# Fitting a nanobody to GrlR, swap by swap

A tyrosine stands out on one strand of GrlR, offering a binder both an aromatic ring to lean on and a hydroxyl for hydrogen bonds. The target here was this type III secretion system negative regulator, from Alphaproteobacteria. All the structures and binding effects described below came from a prediction model, not from the bench.

Target sequence: MLLKGLYKVEFETPRRKAVGVIFASDGRLHGGSSAFAYIGAYEQQGQTIQGTITARRHTSDPAIQSVFGVDEVRVDFHGSTIGDYAQVEGMAAEAPSLGFKALLTRISQ

Starting nanobody: EVQLVESGGGLVQAGGSLRLSCAASGFTVSDNNMYWYRQAPGKEREWVAAIYFDGSTDYADSVKGRFTISRDNSKNTVYLQMNSLKPEDTAVYYCNVGIMIGPFDFRRYWGQGTQVTVSS

Structure prediction before any mutation:
Amino acid sequence: MLLKGLYKVEFETPRRKAVGVIFASDGRLHGGSSAFAYIGAYEQQGQTIQGTITARRHTSDPAIQSVFGVDEVRVDFHGSTIGDYAQVEGMAAEAPSLGFKALLTRISQ
Amino acid sequence: EVQLVESGGGLVQAGGSLRLSCAASGFTVSDNNMYWYRQAPGKEREWVAAIYFDGSTDYADSVKGRFTISRDNSKNTVYLQMNSLKPEDTAVYYCNVGIMIGPFDFRRYWGQGTQVTVSS
């Protein structure tokens, strides 16, 4: 099943959890929050996916911080798709060696 | 609408104990990482303790073994039990939360603080 559409993202590390949305289409990823844009690319071969996403600040608000402590960071990920779900793991070069896990659930095409 | 209200500070003799409370509203304490910080006069605010959403805890070396962070989810409240208090523990103590607003970003909120004074 192709990774395509609007997805709920349930993100977790040992010390943090979050929920958001991301739109996937034709190897591109788009999402955001009130202060950060999430822009990325993925490749899919069968059920296997891999890619990158960049978290980049779009709005100055000193109360809002990146979990990585910087205003722009690239995060590499890999994972697999099963039906309306995808599971991914990833890390950023700027972070400690802690990884993250995420579960994506399709909401809409 | 996120609020953190600290209480329980006061004057205590060295060797004594105090229990601080942080009443939270506008979010669920057990879904978030909660922190205590402190700031002595003329110094930068420093981290003291953390309780993570999974219930695990962590402490600054200067308080390890003397302070215990905990929470009561039914009261949406975080506590800091401070034992064997020393004059260098004198500070304003702040409760803090970072609430995730996206996969990789969060908004930080602070309480007003509560004064702890340890006399020698």

Residues are numbered sequentially along each chain, without an antibody scheme.

That tyrosine is the target's Y38, and the starting nanobody met it with P103, F104 and D105 of its third binding loop, CDR3. Binder residues 106 to 108 ran alongside the target's A63 to V67, while CDR1 and CDR2 met the basic stretch of target R15, R16 and K17. A script made each candidate from the best design so far.

## Y to R at position 52, F to Y at position 104

This candidate ranked far lower than the start, and the model could not place it reliably. In CDR2, Y52 had rested against target R15, while the binder's F104 had sat among target F11, Y38, V67, F68, V75 and F100. Arginine may have been repelled by the basic stretch, or the new hydroxyl may have been costly to bury in an oily pocket.

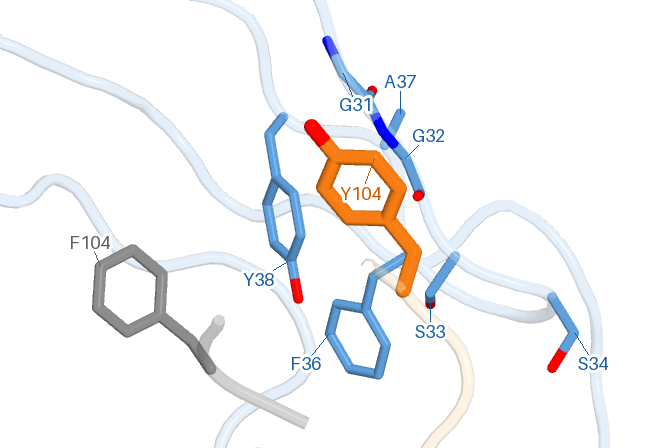
F to Y at position 104, overlaid on the earlier pose near target S33, F36 and Y38, with the old side chain gray, the new one orange and target residues blue. Dashes in these pictures mark polar contacts in a single prediction; only those that persist from model to model count as bonds in the text.

## F to L at position 53

The predicted effect was strongly negative. The ring of F53 in CDR2 had lain across target R15, R16 and K17, and with leucine no dependable pose emerged. A broad ring may have suited those long side chains better, at least with the rest of the binder as it then stood.

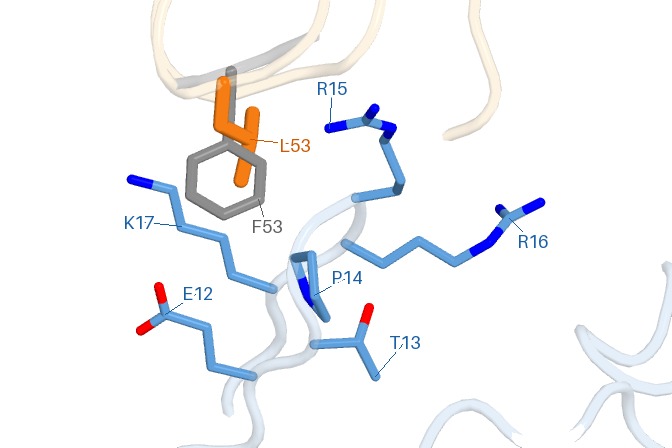
F to L at position 53, overlaid on the earlier pose beside target R15, R16 and K17.

## P to F at position 103

This swap made a better predicted binder. Proline had touched only target Y38. Phenylalanine also reached target V9, F11, G20 and V21 and made a backbone hydrogen bond to Y38, while the neighboring F104 gained contacts with target I53 and A55. The larger side chain probably covered hydrophobic surface that proline had left unused. F103 was carried forward.

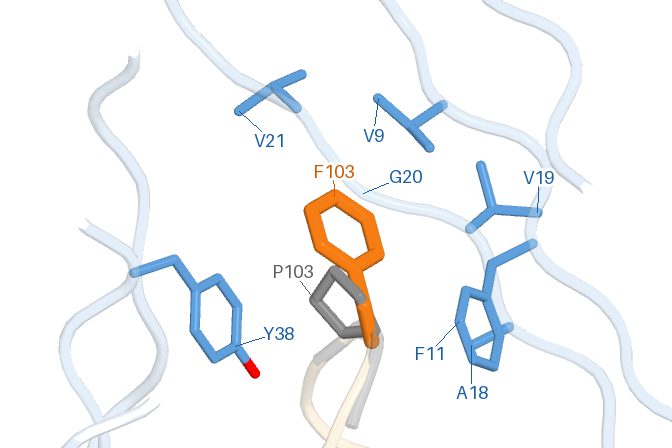
P to F at position 103, with target V9, F11, G20, V21 and Y38.

## I to V at position 101

The candidate ranked lower than the best design so far. In CDR3, I101 had touched target S33 and I64, but valine, one carbon smaller, kept only I64. The lost reach is a plausible cause.

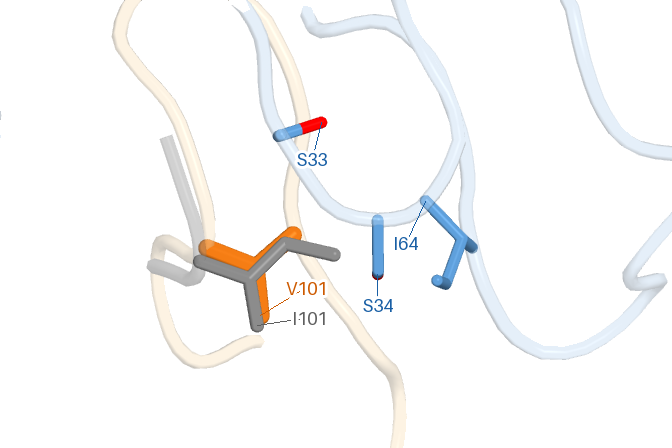
I to V at position 101, with target S33, S34 and I64.

## Y to S at position 35, Y to F at 52, M to L at 100, R to D at 108

Together these swaps were inferior by the score. In CDR1, position 35 gave up a marginal contact with target R16, and in CDR2, F52 lacked the hydrogen bond that tyrosine had by then formed with target R15. The binder's L100 traded target V67 for K17, and its F106 lost target R16. Binder D108 kept hydrogen bonds to target A63 and Q65 but stopped packing against Q65. Several small losses may have added up.

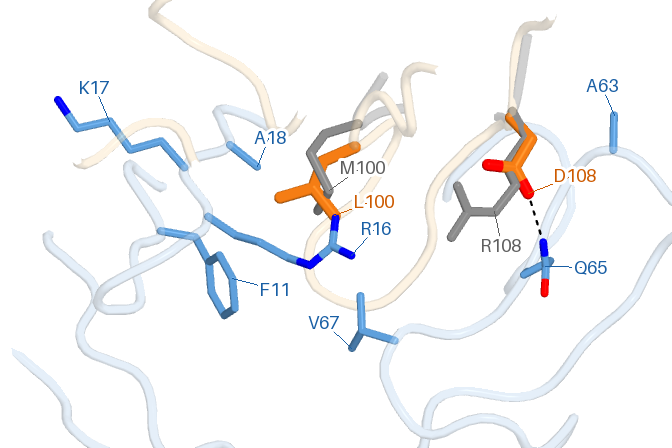
M to L at position 100 and R to D at position 108, with target R16, K17, A18, A63, Q65 and V67.

## F to L at position 53, G to I at 102, D to L at 105, R to M at 108

By the model, this candidate was much less likely to bind. It adopted a different pose, with binder L53 against target I107 and none of the three new CDR3 residues in steady contact. The binder's D105 had hydrogen-bonded to target S33 and Y38, which a leucine side chain cannot do. That is one possible cause among four simultaneous changes.

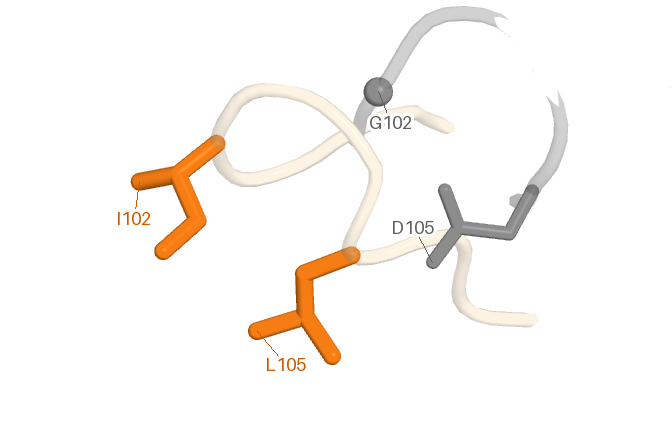
D to L at position 105 and G to I at position 102, with the old binder overlaid on the new pose and no target residue close enough to draw.

## G to Y at position 98, F to L at 104, D to E at 105, R to T at 107

These CDR3 swaps ranked far lower and left the pose uncertain. They put bulk where G98 had grazed target R16, removed the pocket-filling ring of F104 and lengthened the hydrogen-bonding D105. They also took away the charge behind R107's salt bridge to target D61. Any of these could have mattered.

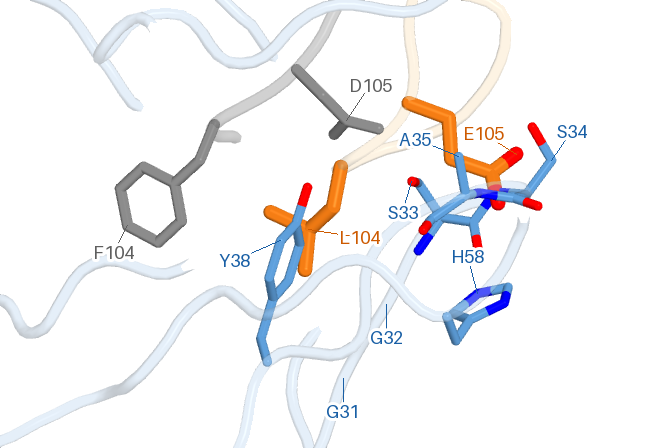
F to L at position 104 and D to E at position 105, overlaid on the earlier pose near target S33, S34 and Y38.

## Y to F at position 35, R to L at position 108

The predicted effect of this pair was positive. Binder L108 kept the backbone hydrogen bond to target A63 and still lay against Q65, though it no longer hydrogen-bonded to it. The binder's F35 had no stable target contact, and its Y52 lost the hydrogen bond to target R15. The contacts do not explain the gain. Both swaps joined F103 in the best design so far.

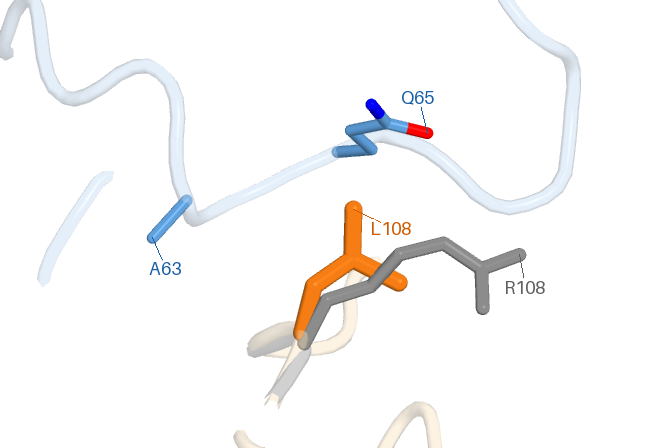
R to L at position 108, with target A63 and Q65.

## I to Y at position 101

Tyrosine here made a much poorer predicted binder. Where isoleucine had fitted against target S33 and I64, the ring only brushed S33. Taken with the valine result, this suggests a space suited to a medium-sized aliphatic side chain.

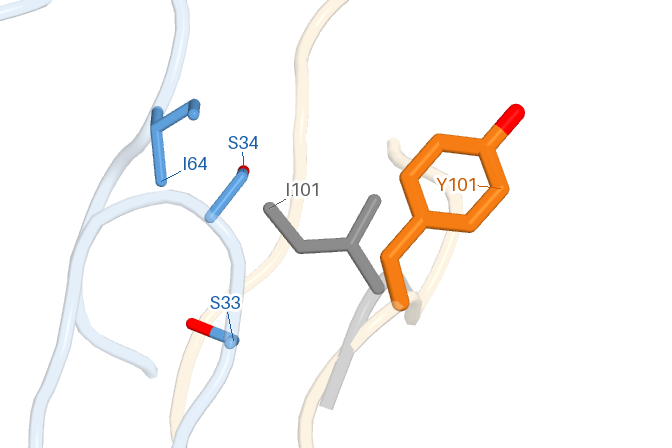
I to Y at position 101, with target S33, S34 and I64.

## F to L at position 53, G to Y at position 102

The pair was far inferior by the score, with no trustworthy pose. Binder F53 had covered target P14, R15 and R16, while G102 in CDR3 had only skimmed target A18, S33 and Y38. Leucine at 53 had already fared badly alone, so this result said little about the tyrosine.

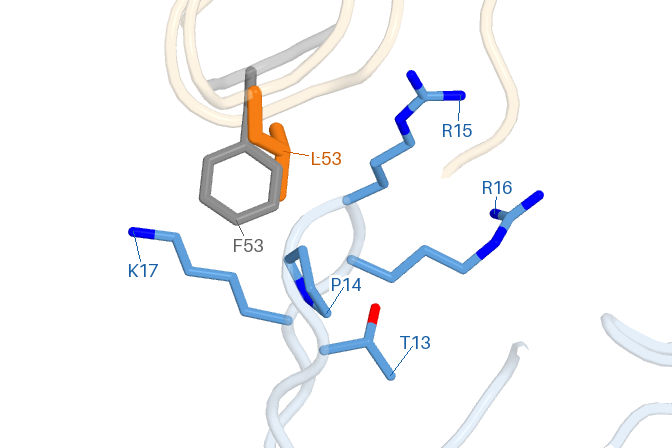
F to L at position 53, overlaid on the earlier pose near target P14, R15 and R16.

## F to D at position 53

This candidate ranked far lower. Aspartate touched only target K17, giving up the ring's contacts with P14, R15 and R16, and binder F106 lost target S66. An acid might seem a natural partner for a basic stretch, but charge apparently could not replace packing at this position.

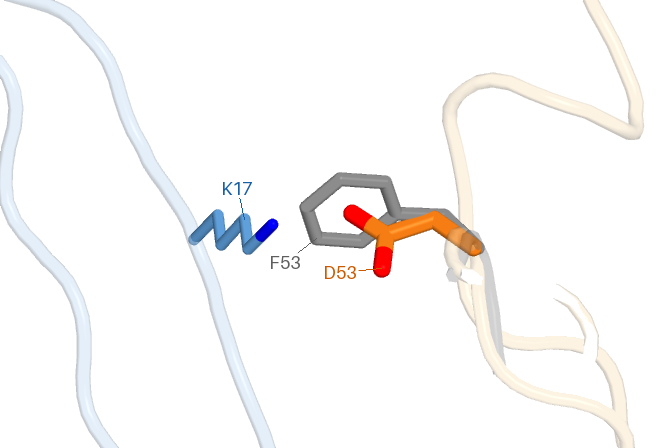
F to D at position 53 beside target K17, with the old binder overlaid on the new pose.

## M to L at position 100, I to Y at 101, F to Q at 106, L to D at 108

The model judged this combination much less likely to bind and found no convincing placement. Binder M100 and F106 had both touched target R16 and V67, with F106 also lying along Q65 and S66. Polar side chains at binder positions 106 and 108 may have weakened packing, but tyrosine at 101 had been very damaging by itself.

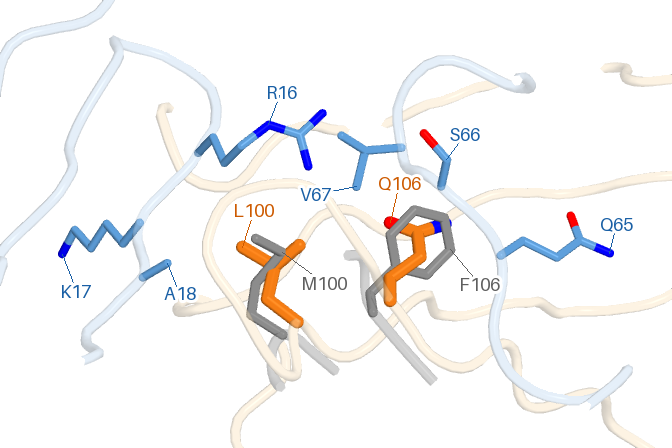
F to Q at position 106 and M to L at position 100, with target R16, A18, Q65, S66 and V67.

## G to Y at position 102, L to Q at position 108

The ranking was essentially unchanged. Binder Y102 spread over target G31, G32, S33 and Y38 and hydrogen-bonded to the backbone of V21, while binder Q108 added a hydrogen bond to target Q65. However, the binder's F103 lost its backbone bond to Y38, and F104 lost target I53 and A55. Gains and losses may have canceled, and neither swap was kept.

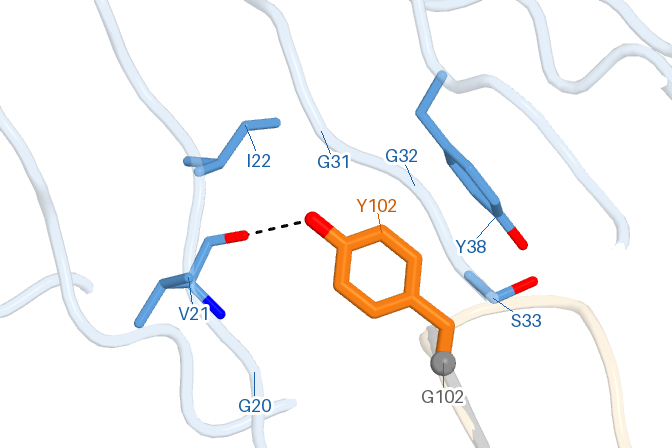
G to Y at position 102, with target V21, G31, G32, S33 and Y38.

## F to T at position 53, F to P at position 103

The result was a poorer predicted binder. Threonine made only glancing contact with target P14, R15 and R16. Proline again touched just target Y38, and binder F104 lost target I53 and A55. Undoing the earlier gain at 103 probably contributed, though the two effects cannot be separated.

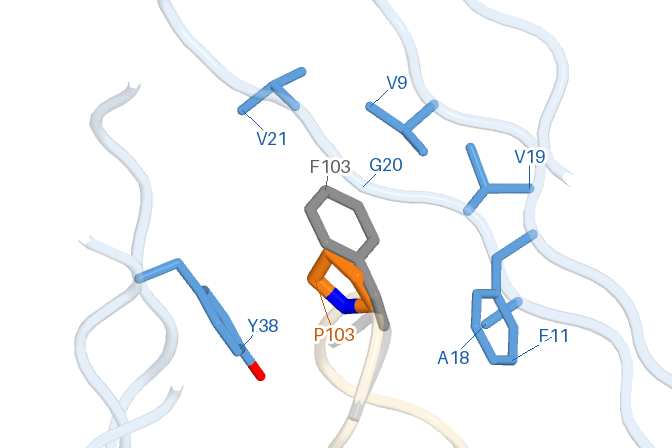
F to P at position 103, with target V9, F11, G20, V21 and Y38.

## F to Y at position 103

One added hydroxyl had a large negative predicted effect, and the model settled on no clear pose. Binder F103 had nestled against target V9, F11, G20, V21 and Y38. That mostly nonpolar patch may have offered the hydroxyl neither room nor a partner.

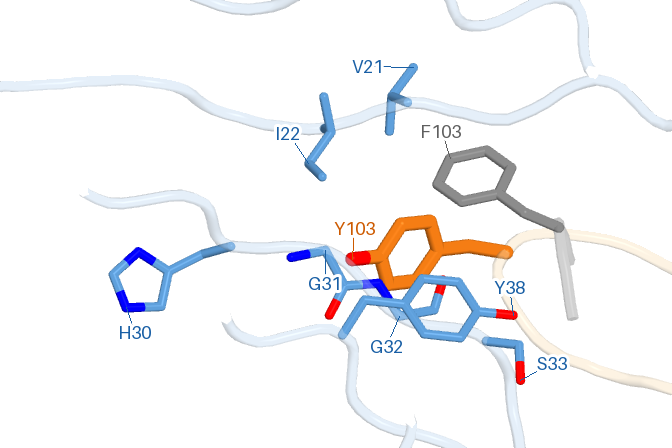
F to Y at position 103, overlaid on the earlier pose near target V21, G31, G32 and Y38.

## D to L at position 54, G to Y at position 102

This candidate ranked far lower and could not be positioned with confidence. In CDR2, D54 had only lightly touched target P14 and R15. Because Y102 had been tolerated in another pairing, suspicion falls on losing the acid near R15, although that swap was never tested alone.

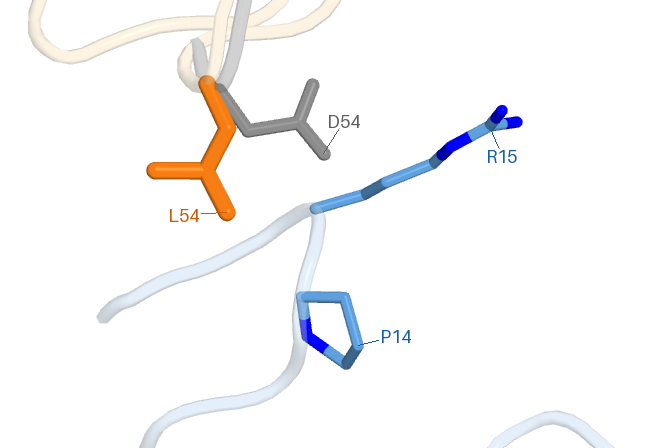
D to L at position 54, overlaid on the earlier pose beside target P14 and R15.

## F to L at position 53, G to Y at 102, F to I at 103, F to Y at 106

This set was superior by the score, and all four swaps were kept. Binder Y102 covered target G20, V21, G31, G32, S33 and Y38, hydrogen-bonding to the backbones of V21 and G32. Next to it, I103 retained only target V9 and F11. Binder Y106 preserved the backbone bond to target Q65 but lost R16, and binder L53 lay along target R15, R16 and K17.

Elsewhere in the binder, S56 gained a hydrogen bond to target R15 and D105 a backbone bond to target Y38, while F104 lost target I53 and A55.

Since Y102 took over surface that F103 had occupied, the smaller isoleucine may have made room for it. No single swap can take the credit, and the contacts do not explain why L53 was tolerated only here.

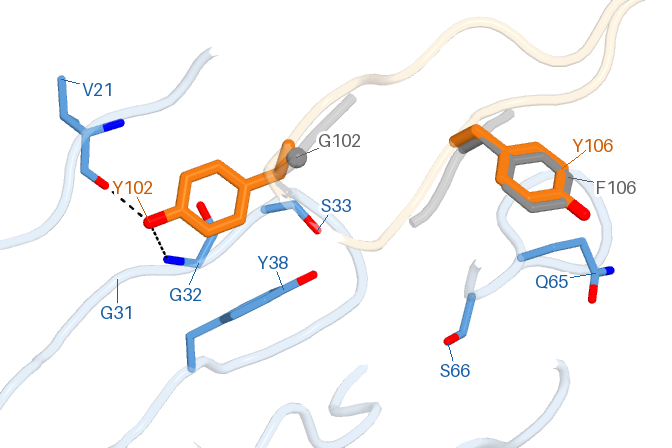
F to Y at position 106 and G to Y at position 102, with target V21, G32, Y38, Q65 and S66.

## The final design

That last candidate was the best overall and ranked far higher than the start. It carried F35, L53, Y102, I103, Y106 and L108, and its confidently predicted interface included a salt bridge from binder D54 to target R15.

Final sequence: EVQLVESGGGLVQAGGSLRLSCAASGFTVSDNNMFWYRQAPGKEREWVAAIYLDGSTDYADSVKGRFTISRDNSKNTVYLQMNSLKPEDTAVYYCNVGIMIYIFDYRLYWGQGTQVTVSS

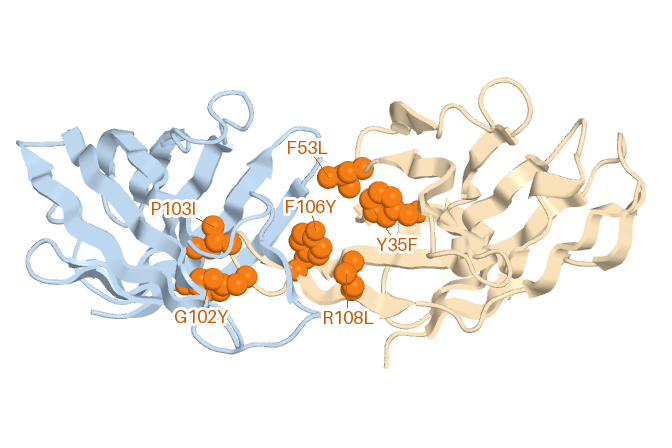
The whole final complex, with the target pale blue, the binder pale orange and side chains that differ from the start as orange spheres.

## What GrlR wants from a binder

The predictions favored an interface carried by CDR3. Every improved binder kept F104 in the hydrophobic pocket, D105 bonded to target S33 and Y38, R107 paired with target D61, and M100 against target A18 and V67, though these were only ever changed alongside other positions.

Around that core, the model preferred isoleucine at binder position 101 and a nonpolar side chain at 103, either phenylalanine beside G102 or isoleucine beside Y102. An aromatic residue at 106 and leucine at 108 suited the target's A63 to V67 stretch, where the binder made backbone hydrogen bonds. In CDR2, the favored designs met the basic stretch with a hydrophobic residue at 53 and an acid at 54.

The predictions argued against valine or tyrosine at binder position 101, tyrosine at 103 and possibly 104, and small polar residues at 53. Leucine at 53 was favored only as part of the final combination, so a swap is best judged together with the changes around it.